# A nanobody against a thioredoxin family protein

The target, a thioredoxin family protein from the Microgenomates group: MTIQNKISNGVNKTQIQILYFPDCPIYKELEKLVQETIKELKIKASLELVNIQTKEDAEKYHFTGSPGLLINGKNIDSLAKDAPVVLRSCKIYRTEEGMKMMPTKKMVIEALLETRNKNKSVVKDCC

The starting binder, a nanobody (VHH): QVQLQESGGGLVQAGGSLRLSCAASGRTYSNVFMGWFRQAPGTEREFVAAIDVSSGNTYYADSVKGRFTISIDKAKNTVYLQMNSLKPEDTAVYYCAAMVIVDITRGIFYWGQGTQVTVSS

The predicted pose of the binder on its target:
Amino acid sequence: MTIQNKISNGVNKTQIQILYFPDCPIYKELEKLVQETIKELKIKASLELVNIQTKEDAEKYHFTGSPGLLINGKNIDSLAKDAPVVLRSCKIYRTEEGMKMMPTKKMVIEALLETRNKNKSVVKDCC
Amino acid sequence: QVQLQESGGGLVQAGGSLRLSCAASGRTYSNVFMGWFRQAPGTEREFVAAIDVSSGNTYYADSVKGRFTISIDKAKNTVYLQMNSLKPEDTAVYYCAAMVIVDITRGIFYWGQGTQVTVSS
Repeated sequence: MTIQNKISNGVNKTQIQILYFPDCPIYKELEKLVQETIKELKIKASLELVNIQTKEDAEKYHFTGSPGLLINGKNIDSLAKDAPVVLRSCKIYRTEEGMKMMPTKKMVIEALLETRNKNKSVVKDCC
Repeated sequence: QVQLQESGGGLVQAGGSLRLSCAASGRTYSNVFMGWFRQAPGTEREFVAAIDVSSGNTYYADSVKGRFTISIDKAKNTVYLQMNSLKPEDTAVYYCAAMVIVDITRGIFYWGQGTQVTVSS
């Protein structure tokens, strides 16, 4: 199966992955926030929790600490691409509200709306 | 290396109040968040409340908003959880936690030993 058959490009529905390490339990609050937000925005999405146990898993997902949030494969934290791949670590987010243990609702909404707007642009391509 | 000592747990009637304390010692200068998690039998540990040590901004789980208040005494490196209008579903072991910075994007939680809160009907 190819990456084109996944919904990462927004062709069918939004793919959301929460990357986590169990000893950083804040990922459960992020799961709640994401579930509420997709309901409020009426977005069709799948939500997967990904338990990062091995270095191979961490490298595959470019895991930079728990919780990570990927929307269609893209990490919502713009600093993640420059951060080291890690295991067994909790993440600190620098947000509009200061330092947080997870993304803010505003960050999640903006990331999800960016994906929805991109999907509408593809549908309306000539018009 | 942060050590956390909880106190204030106990048995209380529904509708009652308790105040939990958590004194931090060791390398407390690096603490960015302090807070409380809880775990009832047969469940996973869940978030209750946290405070950003530098700003004083507070955060609460929806299940406790309006009933619980977190505060900090920075001079004593002590965090408090005032629990009012207690319900039987608040029964749990309450764990103090501190998040310490490891680098610009990461932290580590340190945990206390836990204090039992039991709310009877």

The site combines a helical patch around target Pro25, a strand containing Cys90 and Ile92, and a loop bearing Met99, Lys100 and Met101. The binder's CDR3 pairs with the strand through the backbones of Thr105 and Gly107. Binder Phe33 in CDR1 and Tyr59 in CDR2 meet the loop, while its framework residues Phe37, Phe47 and Trp111 cover the helical patch.

Numbering runs sequentially along each chain and follows no antibody scheme. All structures and effects described here come from computation, not experiment. Each variant is compared with the parent sequence, meaning the best binder so far.

## Arginine in place of Ile101

With arginine in place of Ile101 in CDR3, predicted affinity increases greatly. The isoleucine only grazes target Ile92. The arginine lies near the like charge of target Arg94, and binder Ile104 loses its backbone hydrogen bond to that residue. These contacts do not explain the gain. The variant becomes the parent sequence.

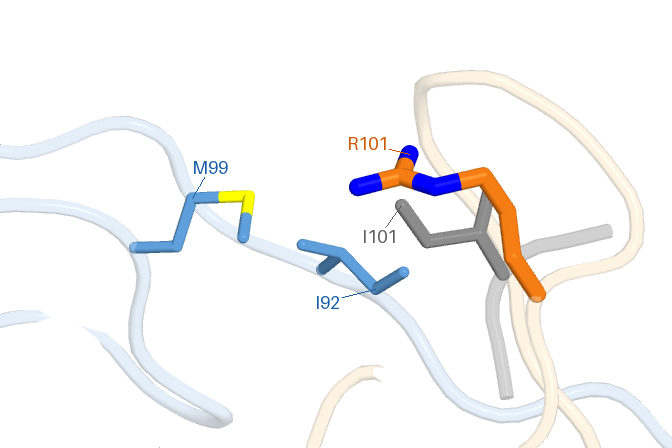
Arginine in place of Ile101 with target Ile92 and Met99, showing the old side chain in gray, the new in orange and target residues in blue. Here and below, any dashes link polar atoms that lie close in one sampled model; the text counts only contacts that most of the models share.

## Isoleucine in place of Phe33, valine in place of Thr105

Isoleucine in place of Phe33, combined with valine in place of Thr105, sharply decreases predicted affinity. The phenyl ring lies across target Met99, Lys100 and Met101, whereas the isoleucine meets target Ile92. Position 105 loses its backbone pairing with Ile92, and the binder shifts on the site, giving up hydrogen bonds to target Tyr27 and Ser89. Both loop and strand contacts are disturbed, so either substitution may be responsible. Neither is kept.

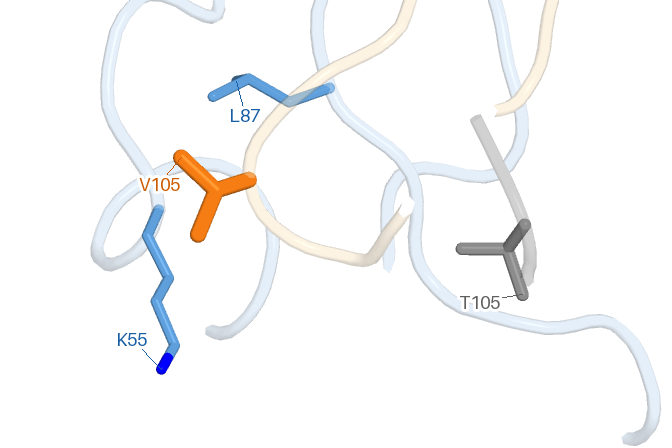
Valine in place of Thr105, with the old binder laid onto the new pose and target Lys55 and Leu87 drawn.

## Isoleucine in place of Val32

Predicted affinity is essentially unchanged by isoleucine in place of Val32 in CDR1. The valine rests against target Met99, and the slightly longer isoleucine against target Ile92. Elsewhere, binder Phe37 gains contact with target Ile26, while binder Glu44 loses its hydrogen bond to target Tyr27. The exchanges appear to balance, and the parent sequence stays.

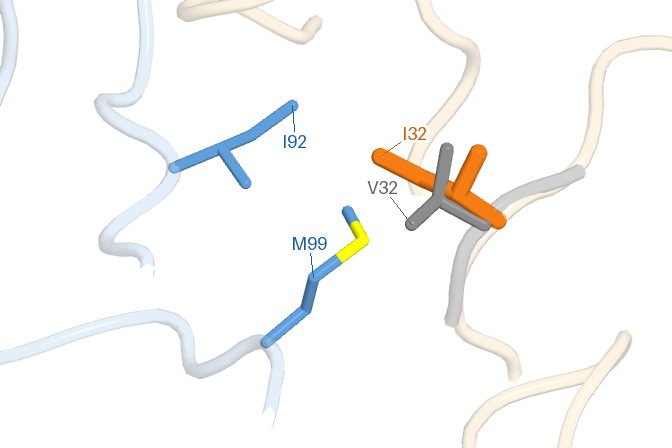
Isoleucine in place of Val32, with target Ile92 and Met99.

## Leucine in place of Phe33

Leucine in place of Phe33 decreases predicted affinity. It still touches target Met99 and Lys100 but no longer reaches Met101. Binder Phe37 picks up that methionine, and binder Asp52 and Asn57 form hydrogen bonds to the target loop's backbone as Tyr59 loses its own. These adjustments apparently cannot replace a broad, flat ring spanning the loop, and Phe33 is retained.

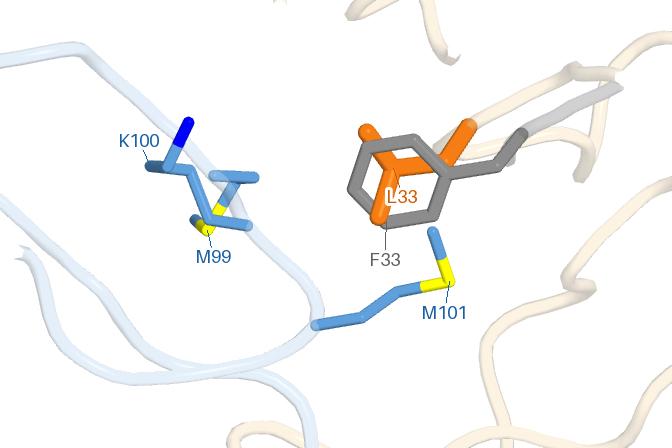
Leucine in place of Phe33, with target Met99, Lys100 and Met101.

## Leucine in place of Tyr59

With leucine in place of Tyr59 in CDR2, predicted affinity decreases. In the parent sequence, the tyrosine lies along target Lys100 and forms a hydrogen bond to the backbone of target Met99. Leucine makes no lasting contact, probably because it is shorter and has no polar group to offer. The bond from binder Glu44 to target Tyr27 also disappears, and the variant is set aside.

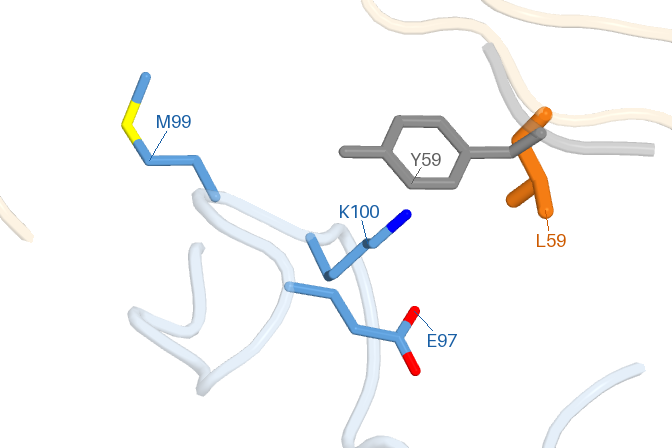
Leucine in place of Tyr59, with target Glu97, Met99 and Lys100.

## Lysine in place of Arg106, proline in place of Gly107

This variant carries lysine in place of Arg106 and proline in place of Gly107, and its predicted affinity decreases greatly. In the parent sequence, Arg106 touches target Val86 and hydrogen bonds to Ser89, while Gly107 pairs with the backbone of target Cys90. The variant cannot be placed reliably on the target, so its contacts are unknown. Proline lacks an amide hydrogen and restricts the backbone, which could break the strand pairing, although the lysine may contribute too. Both are dropped.

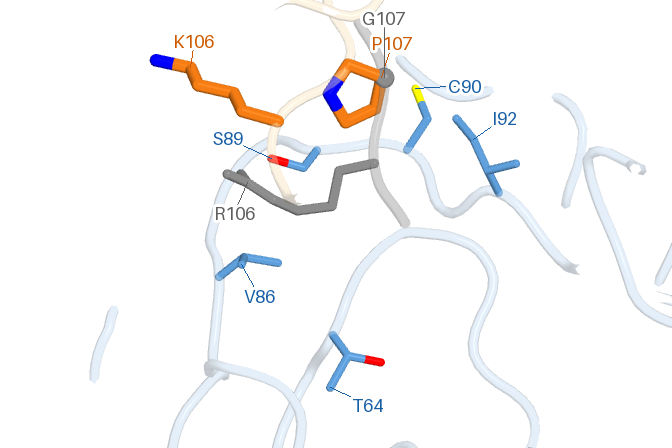
Lysine in place of Arg106 and proline in place of Gly107, laid onto the earlier design's pose, with target Thr64, Val86, Ser89, Cys90 and Ile92.

## Glutamate in place of Tyr59, methionine in place of Thr105

Glutamate in place of Tyr59, together with methionine in place of Thr105, increases predicted affinity. The glutamate gives up the tyrosine's hydrogen bond to the target backbone, but stays against target Lys100 and forms a salt bridge with it. Met105 preserves the backbone pairing with target Ile92. Binder Phe37 also gains contact with target Ile26, while binder Arg106 loses its bond to target Ser89.

Charge pairing is a plausible source of the gain, and it fits the poorer result with nonpolar leucine at position 59, but neither substitution is tested alone. Both enter the parent sequence, joining Arg101.

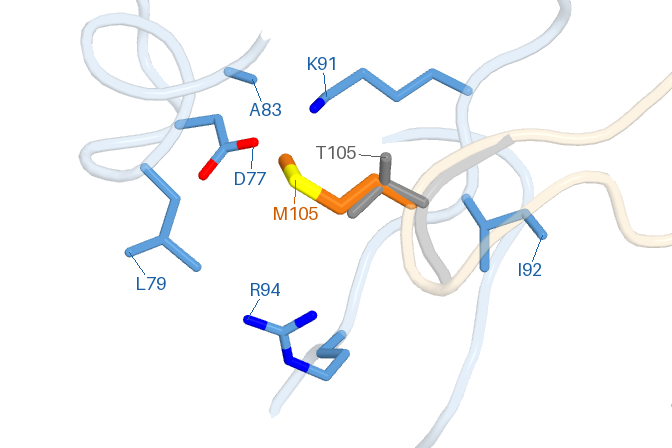
Methionine in place of Thr105, with target residues including Lys91, Ile92 and Arg94.

## Leucine in place of Gly107, methionine in place of Ile108

Leucine in place of Gly107 and methionine in place of Ile108 leave predicted affinity about the same. The leucine keeps the backbone pairing with target Cys90, adds a backbone hydrogen bond to Ser89 and lies along Cys90, Lys91 and Ile92. Position 108 remains at the fringe of the site. Meanwhile, binder Met105 loses its pairing with target Ile92 and binder Arg106 leaves target Val86, which may offset the added packing. The parent sequence stands.

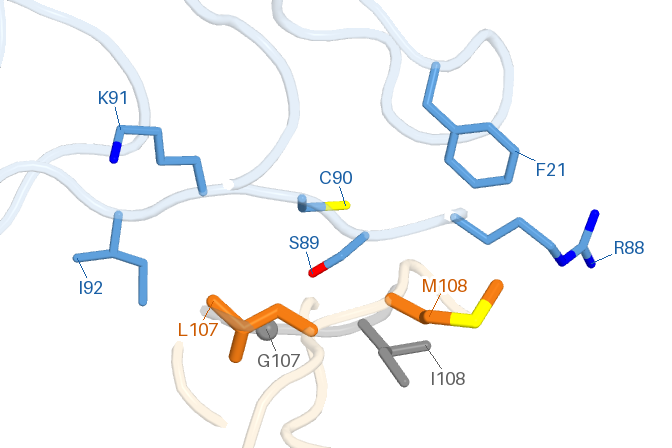
Leucine in place of Gly107 and methionine in place of Ile108, with target Phe21 and Arg88 through Ile92.

## Tryptophan in place of Phe33, serine in place of Asp103

With tryptophan in place of Phe33 and serine in place of Asp103, predicted affinity decreases steeply. The indole covers the same target loop residues as the phenyl ring, and position 103 in CDR3 only brushes target Ile92 before and after. Binder Arg101 gains contact with Ile92. Nothing in these contacts accounts for the loss, though the larger ring may fit less well or the aspartate may help to shape CDR3. The variant is discarded.

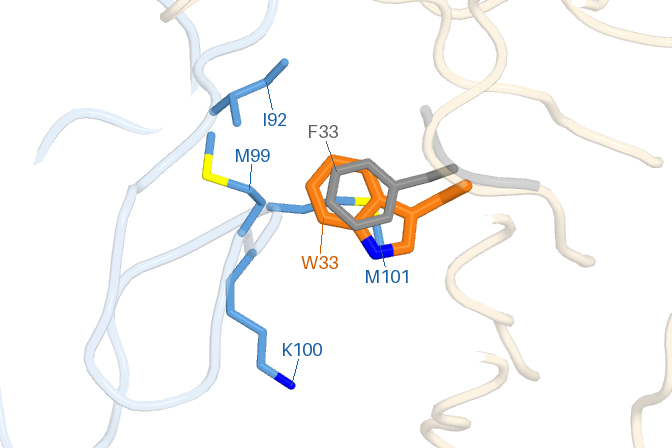
Tryptophan in place of Phe33, with target Ile92, Met99, Lys100 and Met101.

## Valine in place of Phe109

Valine in place of Phe109 in CDR3 causes a large decrease in predicted affinity. The phenylalanine sits where the parts of the site converge, touching target Cys24, Pro25, Cys90 and Met101. Valine reaches only Cys90, and binder Phe37 loses contact with target Ile26. The small, branched side chain probably leaves this nonpolar junction underfilled, and Phe109 stays.

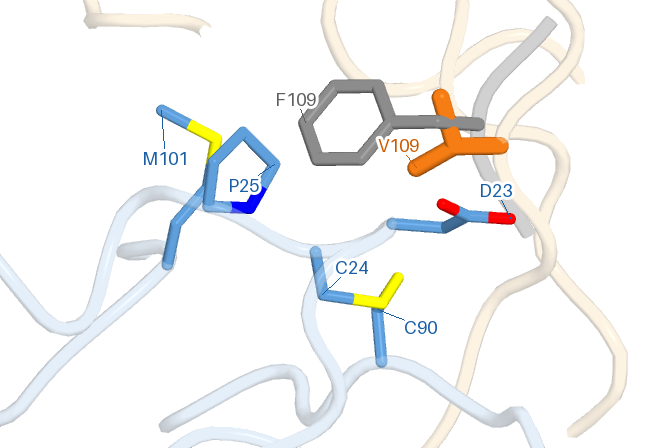
Valine in place of Phe109, with target Asp23, Cys24, Pro25, Cys90 and Met101.

## Leucine in place of Arg101, glycine in place of Arg106

When the binder has leucine in place of Arg101 and glycine in place of Arg106, predicted affinity decreases. Position 101 makes only glancing contact either way. Glycine gives up the arginine's packing against target Val86 and merely skims the strand. The cost could come from that lost contact, a more flexible CDR3 or the removal of positive charge. Both arginines are retained.

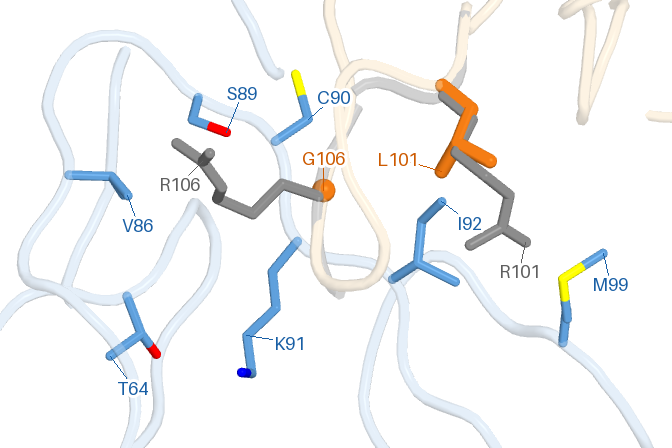
Glycine in place of Arg106 and leucine in place of Arg101, with target residues including Val86, Ser89, Ile92 and Met99.

## Valine in place of Asp52, phenylalanine in place of Asp103

Valine in place of Asp52 and phenylalanine in place of Asp103 make no appreciable difference to predicted affinity. Position 52 in CDR2 stays at the edge of target Met99, and Phe103 finds no stable partner. Binder Val32, Phe33 and Met105 gain contact with target Ile92, without net benefit. The new hydrophobic side chains seem too peripheral to become usefully buried, and they are not carried forward.

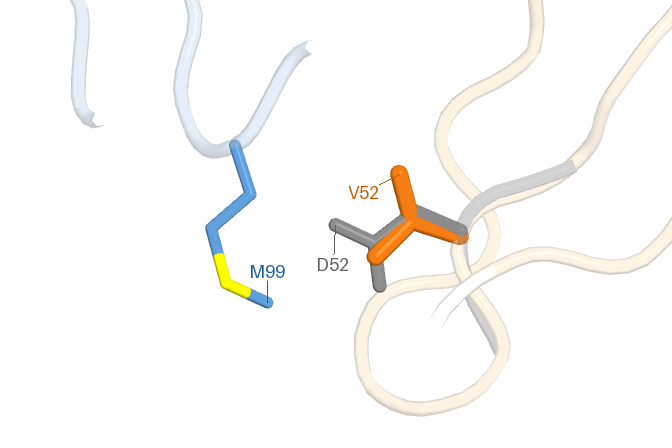
Valine in place of Asp52, with target Met99.

## Asparagine in place of Asp52, tyrosine in place of Phe109

Asparagine in place of Asp52, paired with tyrosine in place of Phe109, decreases predicted affinity. Like the aspartate, the asparagine scarcely meets target Met99. The tyrosine keeps contact with target Cys24, Pro25 and Cys90 but loses Met101, and binder Phe37 parts from target Ile26. A hydroxyl group may be awkward in this nonpolar junction, although its effect cannot be separated from that of the asparagine. The parent sequence is unchanged.

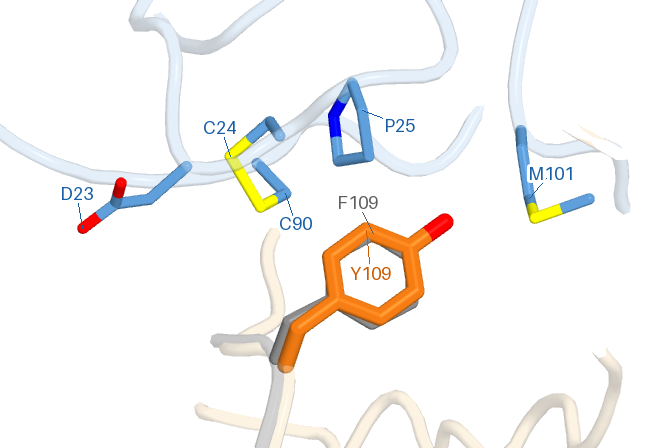
Tyrosine in place of Phe109, with target Asp23, Cys24, Pro25, Cys90 and Met101.

## Leucine in place of both Arg101 and Gly107

With leucine in place of both Arg101 and Gly107, predicted affinity decreases. Each leucine settles against target Ile92, and Leu107 also touches Cys90 while keeping its backbone pairing. However, binder Met99 loses contact with target Ile92, and binder Phe109 with target Met101, so the new packing may displace the old. Both variants carrying Leu101 fare worse, which agrees with the earlier preference for arginine over isoleucine there. Neither leucine is adopted.

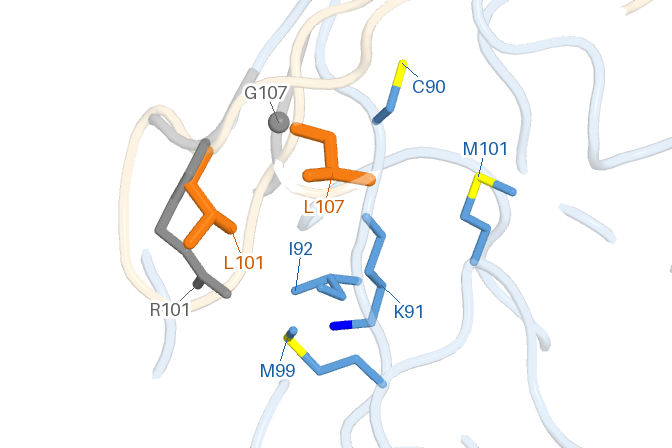
Leucine in place of Gly107 and of Arg101, with target Cys90, Lys91, Ile92, Met99 and Met101.

## Methionine in place of Phe33

Methionine in place of Phe33 greatly decreases predicted affinity. It holds on to target Met101 but loses Met99 and Lys100, the reverse of the pattern with leucine. Together, these single substitutions suggest that hydrophobicity is insufficient here and that the shape of the phenyl ring lets it cover the whole stretch. Phe33 remains.

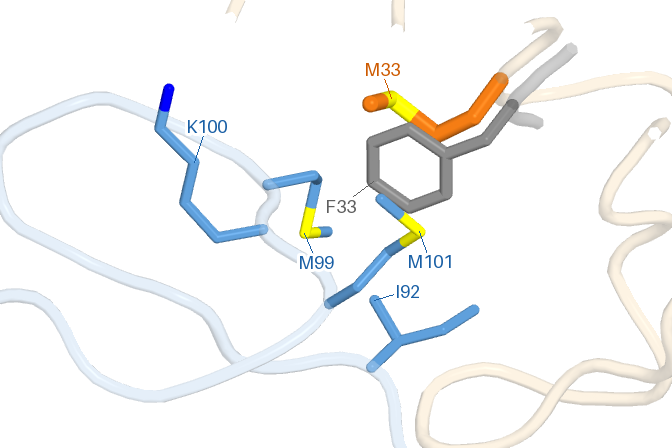
Methionine in place of Phe33, with target Ile92, Met99, Lys100 and Met101.

## Tryptophan in place of Phe33, glutamate in place of Asp103

Tryptophan in place of Phe33, this time with glutamate in place of Asp103, brings a large decrease in predicted affinity. The indole again spans the target loop, and position 103 remains marginal to target Ile92. Binder Arg101 gains contact with Ile92, and binder Arg106 regains its hydrogen bond to target Ser89, so the contacts leave the loss unexplained. Since Asp103 is replaced without net cost in the Val52 and Phe103 variant, tryptophan is the likelier cause, though it is never tested alone. The variant is not kept.

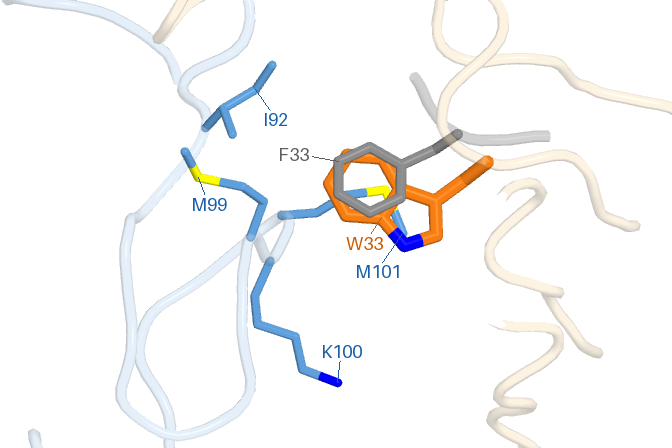
Tryptophan in place of Phe33, shown with target Ile92 and Met99 through Met101.

## The resulting binder and its site

The best design overall: QVQLQESGGGLVQAGGSLRLSCAASGRTYSNVFMGWFRQAPGTEREFVAAIDVSSGNTEYADSVKGRFTISIDKAKNTVYLQMNSLKPEDTAVYYCAAMVRVDIMRGIFYWGQGTQVTVSS

It carries arginine in place of Ile101, glutamate in place of Tyr59 and methionine in place of Thr105. Its predicted affinity is far higher than that of the starting binder, and its interface is modelled with confidence.

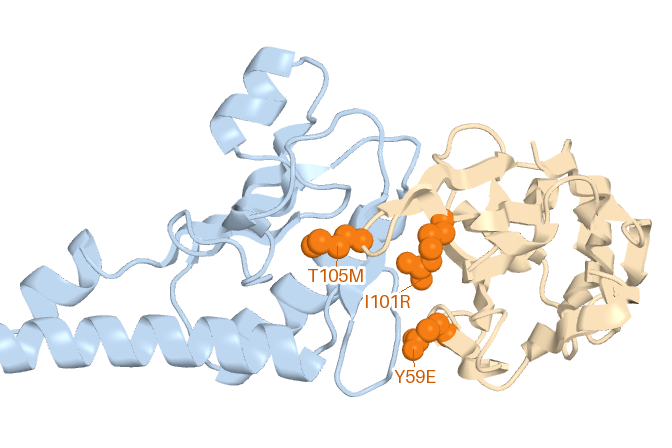
The whole final complex, with the target in pale blue, the binder in pale orange and the side chains that differ from the start as orange spheres.

The predictions favor phenylalanine at binder position 33, across the target's Met99 to Met101 loop, and at position 109, between target Pro25, Cys90 and Met101. They also favor a CDR3 backbone able to pair with target Cys90 and Ile92 through positions 107 and 105. Framework aromatics at 37, 47 and 111 cover the helical patch, although no variant tests them. Among charged residues, the preferences are glutamate at 59, facing target Lys100 and accompanied by Met105, and arginine at 101, whose advantage has no evident basis in the contacts.

The same predictions argue against aliphatic side chains at 33 or 109, and probably against tryptophan at 33, tyrosine at 109, leucine at 101 and proline at 107. Extra hydrophobic contact around target Ile92 brings no computed gain in these variants. What the target appears to reward is a close fit of the two phenyl rings, an intact strand pairing and a complementary charge beside its Lys100.